The site on this target, the ATPase component of an ABC-type sugar transport system from Caballeronia, poses a problem of mixed chemistry. Its helices and loops present acidic, basic and nonpolar side chains together, so a binder must cover hydrophobic surface while accommodating charges of both signs. The binder is an antibody Fv.

Target sequence, possibly a single domain: MIYVSSHRQPRDVLNCLEDKLPSVSTSKLGSASELLVGPNAWLVTLTPSQYGSTVKVQKSSEDYGGLPEPEMRFDIARCTT

Starting Fv: VH: QVQLQESGPGLVKPSETLSLTCTVSGFSGSYEEVHWVRQAPGKGLEWLGVITLNGVSYYNTPFTSRLTISVDTSKNQFSLKLSSVTAADTAVYYCAREKSSALDHWGQGTLVTVSS VL: EIVLTQSPDFQSVTPKEKVTITCRASQSVSSRLHWYQQKPDQSPKLLIKHANILESGIPSRFSGSGSGTDFTLTINSLEAEDAATYYCQQSYSVLRTFGQGTKLEIK

All structures and binding outcomes here are computed predictions, with no experimental measurement behind them. Heavy- and light-chain residues carry the prefixes H: and L:, target residues carry none, and numbering is sequential along each chain. Each round mutates the baseline, the best design so far.

In the starting model, H:V50, H:V56, H:Y58 and L:V94 gather around F74. H:E33 forms salt bridges with K20 and R78, and H:E98 also pairs with K20. L:R32 hydrogen-bonds to the backbone from D19 to L21, while H:Y31 reaches R8 and D12.

Round 1 examines binding for the H:Y58→N variant, and the predicted result is a large loss relative to the baseline. In CDR-H2, the tyrosine lies against P70, E71 and F74. With asparagine, the complex cannot be modelled reliably, so the new contacts are unknown. A short polar amide probably cannot replace the broad packing surface of a ring. The tyrosine stays.

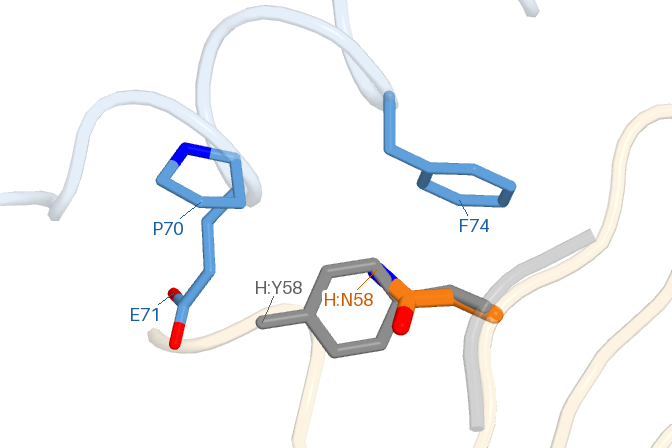
H:Y58→N beside P70, E71 and F74, with the old side chain in gray, the new one in orange and target residues in blue. The close-ups each come from a single predicted structure, whose polar contacts are dashed; the text goes by what most predictions agree on, which may be fewer bonds.

In round 2, grafting H:N54→D onto the baseline greatly loosens its predicted grip on the target. The CDR-H2 asparagine rests on T81 and hydrogen-bonds to its backbone, whereas the aspartate variant has no dependable placement. Aspartate is similar in size but lacks the amide donor, and its negative charge may be poorly tolerated beside backbone oxygens. The mutation is dropped.

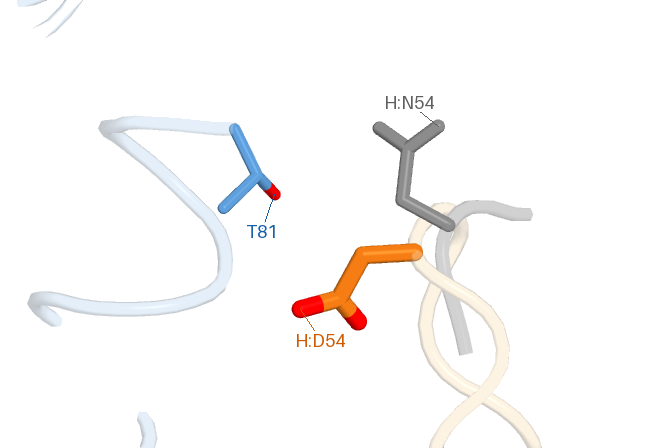
H:N54→D beside T81.

Round 3 pairs L:Y92→K with L:S93→N, and the prediction is a likely setback. In CDR-L3, L:Y92 covers P22 and hydrogen-bonds to S23, and L:S93 hydrogen-bonds to E71. The lysine only grazes K20, and the asparagine only grazes E71. New contacts from H:Y31 to T81 and H:E98 to R78 apparently fail to compensate. Neither mutation can be blamed alone, and neither is kept.

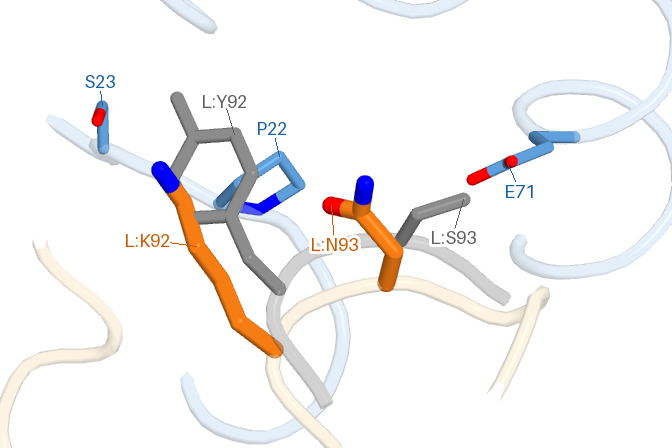
L:Y92→K and L:S93→N with P22, S23 and E71.

Round 4 evaluates H:Y58→F for its effect on binding, and the computed call is favorable. Phenylalanine preserves the packing against P70, E71 and F74, and elsewhere H:E98 gains a salt bridge to R78. Taken with the asparagine result, this suggests that the ring does the useful work, while the hydroxyl may cost desolvation energy without a partner to repay it. This variant becomes the baseline.

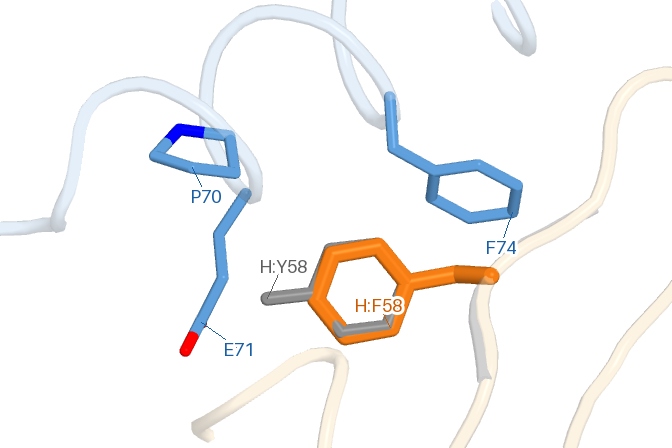
H:Y58→F with P70, E71 and F74.

Round 5 examines L:Y92→W together with L:V94→Y, and the result is a large loss in predicted binding. Tryptophan keeps P22 and reaches G66 and L67, but gives up the hydrogen bond to S23. L:Y94 retains the valine's contacts with E71 and F74. Meanwhile, H:Y31 leaves R8 for N15, C16 and K20, suggesting that the added bulk shifts the whole Fv. Touching more residues does not ensure a better fit, and the pair is discarded.

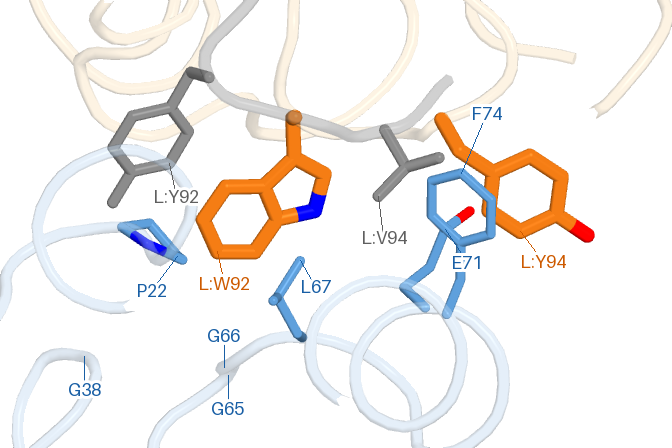
L:Y92→W and L:V94→Y among target residues including P22, G66, L67, E71 and F74.

In round 6, grafting H:S100→N onto the baseline leaves its modelled grip essentially unchanged. The CDR-H3 serine only brushes D19, and asparagine makes no lasting contact, as might be expected of a peripheral position. The salt bridge from H:E98 to R78 disappears without an evident net cost. The baseline keeps serine.

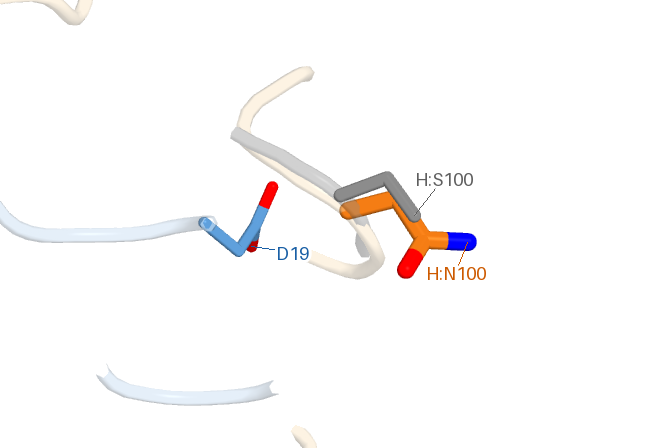
H:S100→N near D19.

Round 7 combines H:V56→I with L:R32→K, and the pair is likely a wash for predicted binding. Isoleucine keeps F74 and A77 and extends to T81. In CDR-L1, arginine now hydrogen-bonds to the backbone of E18, D19, K20 and L21, whereas lysine, with its more compact donor group, reaches only D19 and L21. The bond from L:Y92 to S23 also lapses. Gains and losses may cancel, and neither mutation is adopted.

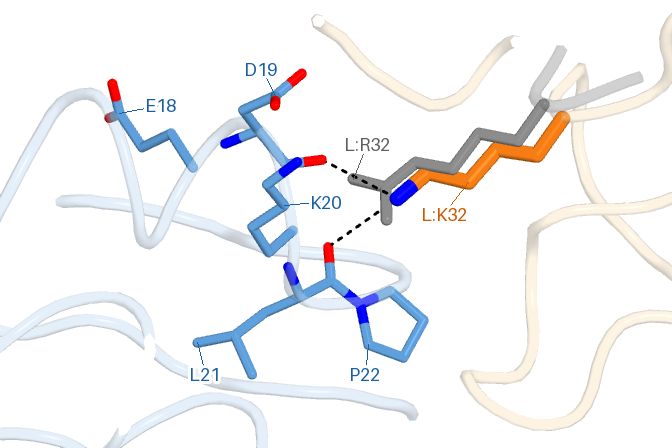
L:R32→K alongside the target segment from E18 to P22.

Round 8 evaluates H:T52→W with H:S100→H, and the computed call is strongly unfavorable. In the baseline, H:T52 of CDR-H2 sits against F74 and R78, while H:S100 lies at the fringe near D19. The variant yields no trustworthy binding geometry. Crowding by an indole in a space suited to threonine is a plausible cause, although the histidine cannot be excluded. The baseline stands.

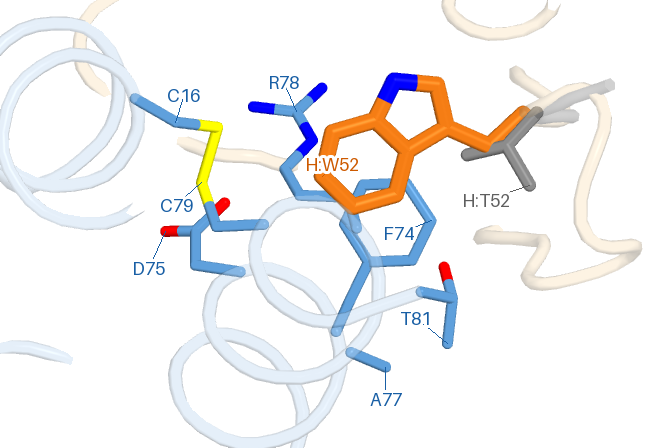
H:T52→W, laid onto the earlier design's pose, among target residues including F74, A77, R78 and T81.

Round 9 examines the variant carrying H:V56→L and L:V94→A, and predicted binding is at parity with the baseline. Leucine keeps A77 but trades F74 for R78. Alanine loses the packing against E71, yet retains F74 and the hydrogen bond from its own backbone to E71, which needs no particular side chain. R78 loses its contacts with H:T52 and H:E98 but escapes the like charge of L:R96, while H:E98 approaches acidic D19. These shifts appear to balance, and both valines remain.

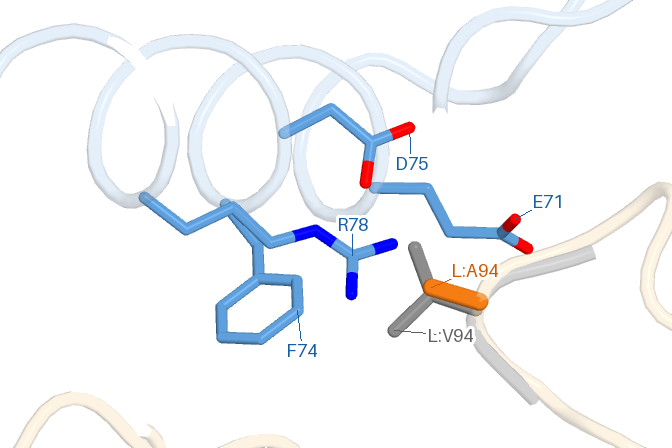
L:V94→A with E71, F74, D75 and R78.

In round 10, grafting H:S57→T onto the baseline leaves its predicted grip about the same. Either side chain at this CDR-H2 position only skims F74, so the added methyl group seems to find little to bury. H:Y31 picks up a hydrogen bond to R8 without clear benefit, and the mutation is not carried forward.

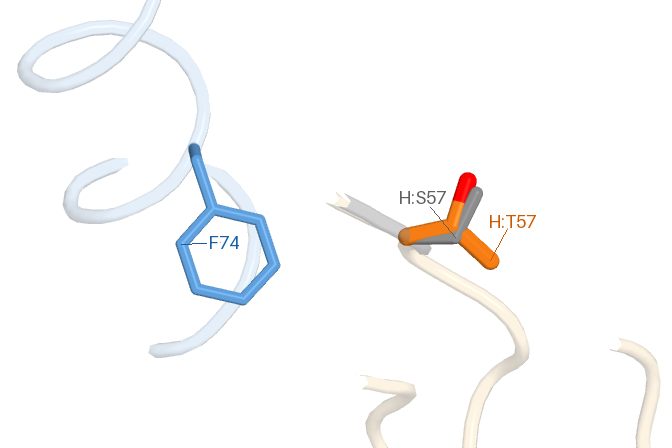
H:S57→T near F74.

Round 11 introduces H:E33→R, which is predicted to be a severe setback. The CDR-H1 glutamate forms a salt bridge with R78 in the baseline, and the arginine variant cannot be placed on the target with confidence. Reversing the charge presumably replaces attraction with repulsion and also demands more room. The glutamate is retained.

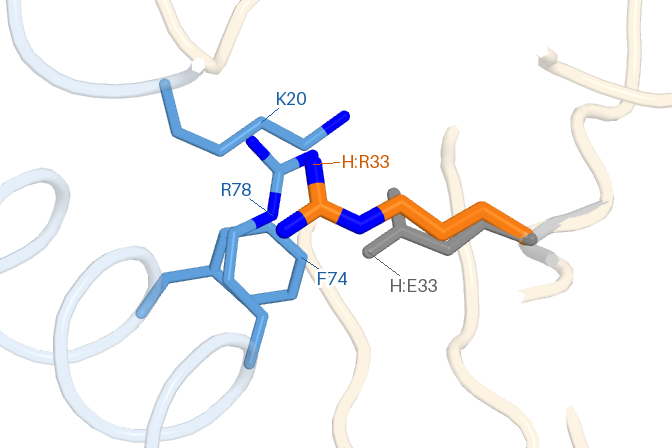
H:E33→R, laid onto the earlier design's pose, with K20, F74 and R78.

Round 12 evaluates L:S91→Y, and the call on predicted binding is favorable. Neither serine nor tyrosine at this CDR-L3 position holds a steady contact with the target, so direct contacts do not explain the result. H:S101 does gain a hydrogen bond to D19, raising the possibility that the ring helps position CDR-H3 from within the Fv. The mutation joins the baseline.

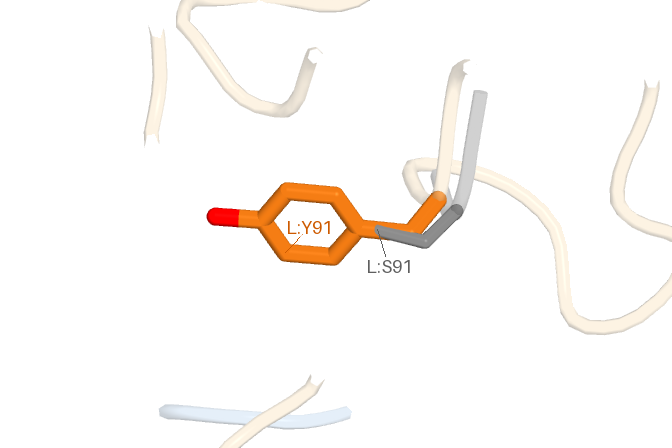
L:S91→Y, with no target residue close enough to be drawn.

Round 13 examines H:S57→T on the updated baseline, and the computed result is parity. Threonine, like serine, has only a glancing contact with F74, and no contacts change elsewhere. The light-chain tyrosine evidently does little to alter this position's role, and serine stays.

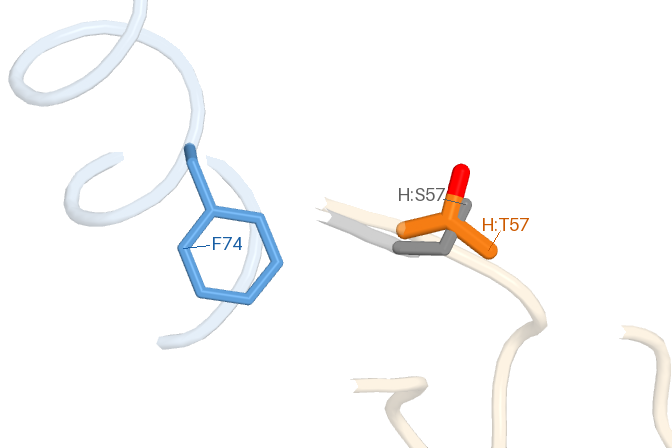
H:S57→T beside F74.

In round 14, grafting H:S100→N and L:L95→R onto the baseline improves its predicted grip. Asparagine lightly touches K20 as well as D19. In CDR-L3, a leucine that scarcely reaches E71 becomes an arginine that forms a salt bridge with it, and L:R32 adds packing against P22. The new charge pair is the likelier contributor, since H:S100→N alone is neutral in round 6, but that comparison uses an earlier baseline. Both mutations are carried forward.

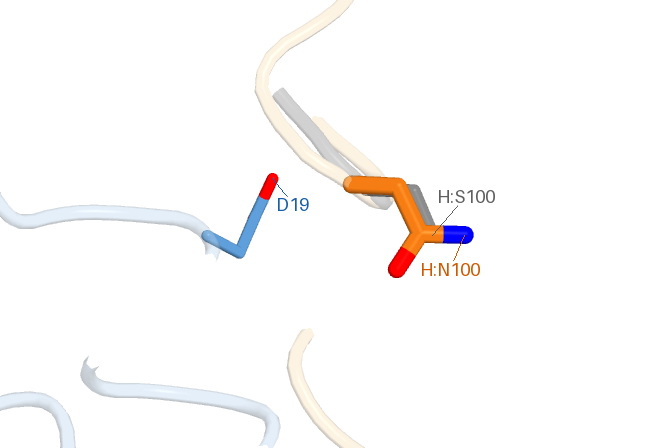
H:S100→N beside D19.

Round 15 introduces L:I53→T, likely a wash according to the prediction. Neither residue at this CDR-L2 position engages the target consistently, which may explain why exchanging a hydrophobic side chain for a smaller polar one matters so little. The baseline is unchanged.

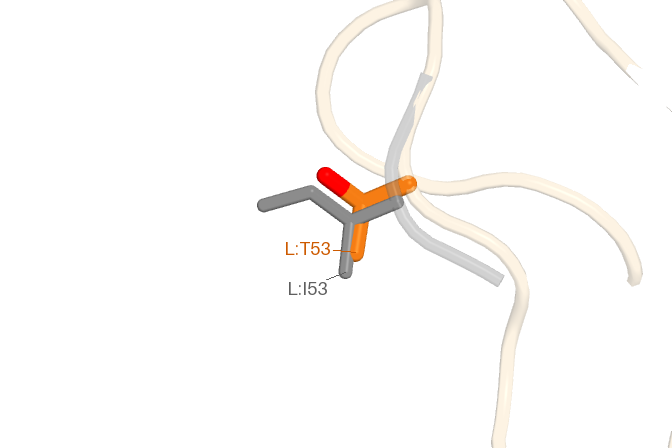
L:I53→T, with no target residue near enough to appear.

Round 16 evaluates H:N54→G with H:S57→T, and the computed call is neutral. By now the asparagine rests on T81 without its original hydrogen bond, and glycine gives up that remaining contact. Threonine again only skims F74. Elsewhere, H:T52 gains packing against F74, H:Y31 loses D12, and L:R96 moves close to the like charge of R78. The amide of H:N54 appears dispensable here, but the pair is not adopted.

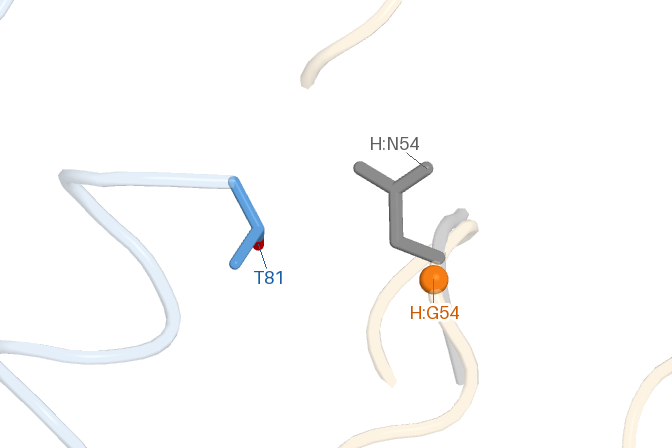
H:N54→G near T81.

Round 17 examines H:N54→A together with H:A102→I, and the result is a predicted gain over the baseline. H:A54 touches T81 more lightly than asparagine does, and neither alanine nor isoleucine at H:102, in CDR-H3, has a persistent target contact. The contacts do not account for the gain, and neither mutation can be credited separately. Both are kept.

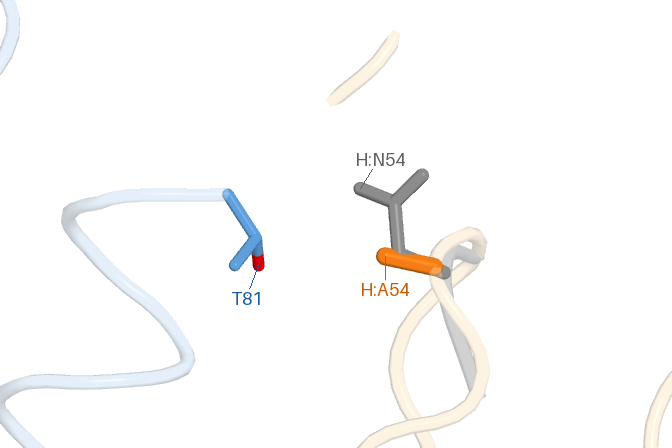
H:N54→A near T81.

The best design carries H:N54→A, H:Y58→F, H:S100→N, H:A102→I, L:S91→Y and L:L95→R. It is predicted to bind far better than the starting Fv, and its interface is modelled with confidence.

Final Fv: VH: QVQLQESGPGLVKPSETLSLTCTVSGFSGSYEEVHWVRQAPGKGLEWLGVITLAGVSFYNTPFTSRLTISVDTSKNQFSLKLSSVTAADTAVYYCAREKNSILDHWGQGTLVTVSS VL: EIVLTQSPDFQSVTPKEKVTITCRASQSVSSRLHWYQQKPDQSPKLLIKHANILESGIPSRFSGSGSGTDFTLTINSLEAEDAATYYCQQYYSVRRTFGQGTKLEIK

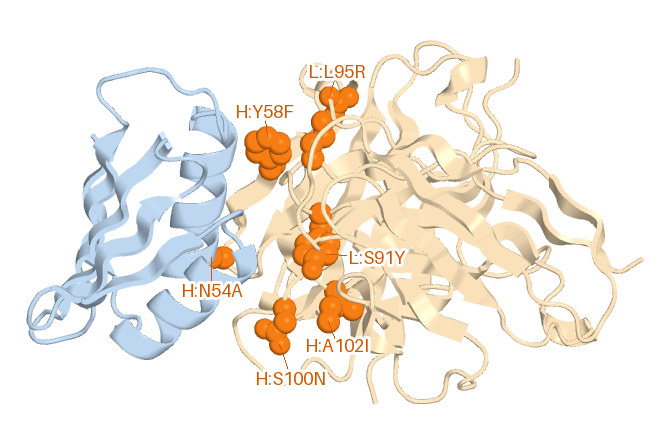
The whole final complex, with the target in pale blue, the binder in pale orange and side chains that differ from the start as orange spheres.

The predictions favor a binder that surrounds F74 with closely fitted, largely nonpolar side chains. H:58 calls for an aromatic ring, with phenylalanine preferred to tyrosine, supported by H:V50, H:V56 and L:V94 and by a compact H:T52 against R78. Modest aliphatic changes at H:56 and L:94 are tolerated in the combinations tried. Around this patch, the favored design places acidic H:E33 and H:E98 opposite R78 and K20. Hydrogen bonds run from L:R32 to the backbone of E18 through L21, from H:S101 to D19, and from L:S93 and the L:V94 backbone to E71. Tyrosine at L:92 serves both P22 and S23.

Tyrosine at L:91 is also favored, apparently indirectly. Arginine at L:95 is supported only as part of a pair, and its salt bridge to E71 is not among the final model's main contacts. H:A54 and H:I102 are likewise supported only together. The predictions argue against a positive charge at H:33, a small polar residue at H:58, and aspartate at H:54, where the tolerance of glycine and alanine points to charge as the problem. They also disfavor the paired mutations that replace L:Y92 or put large aromatic side chains at H:52 or L:94.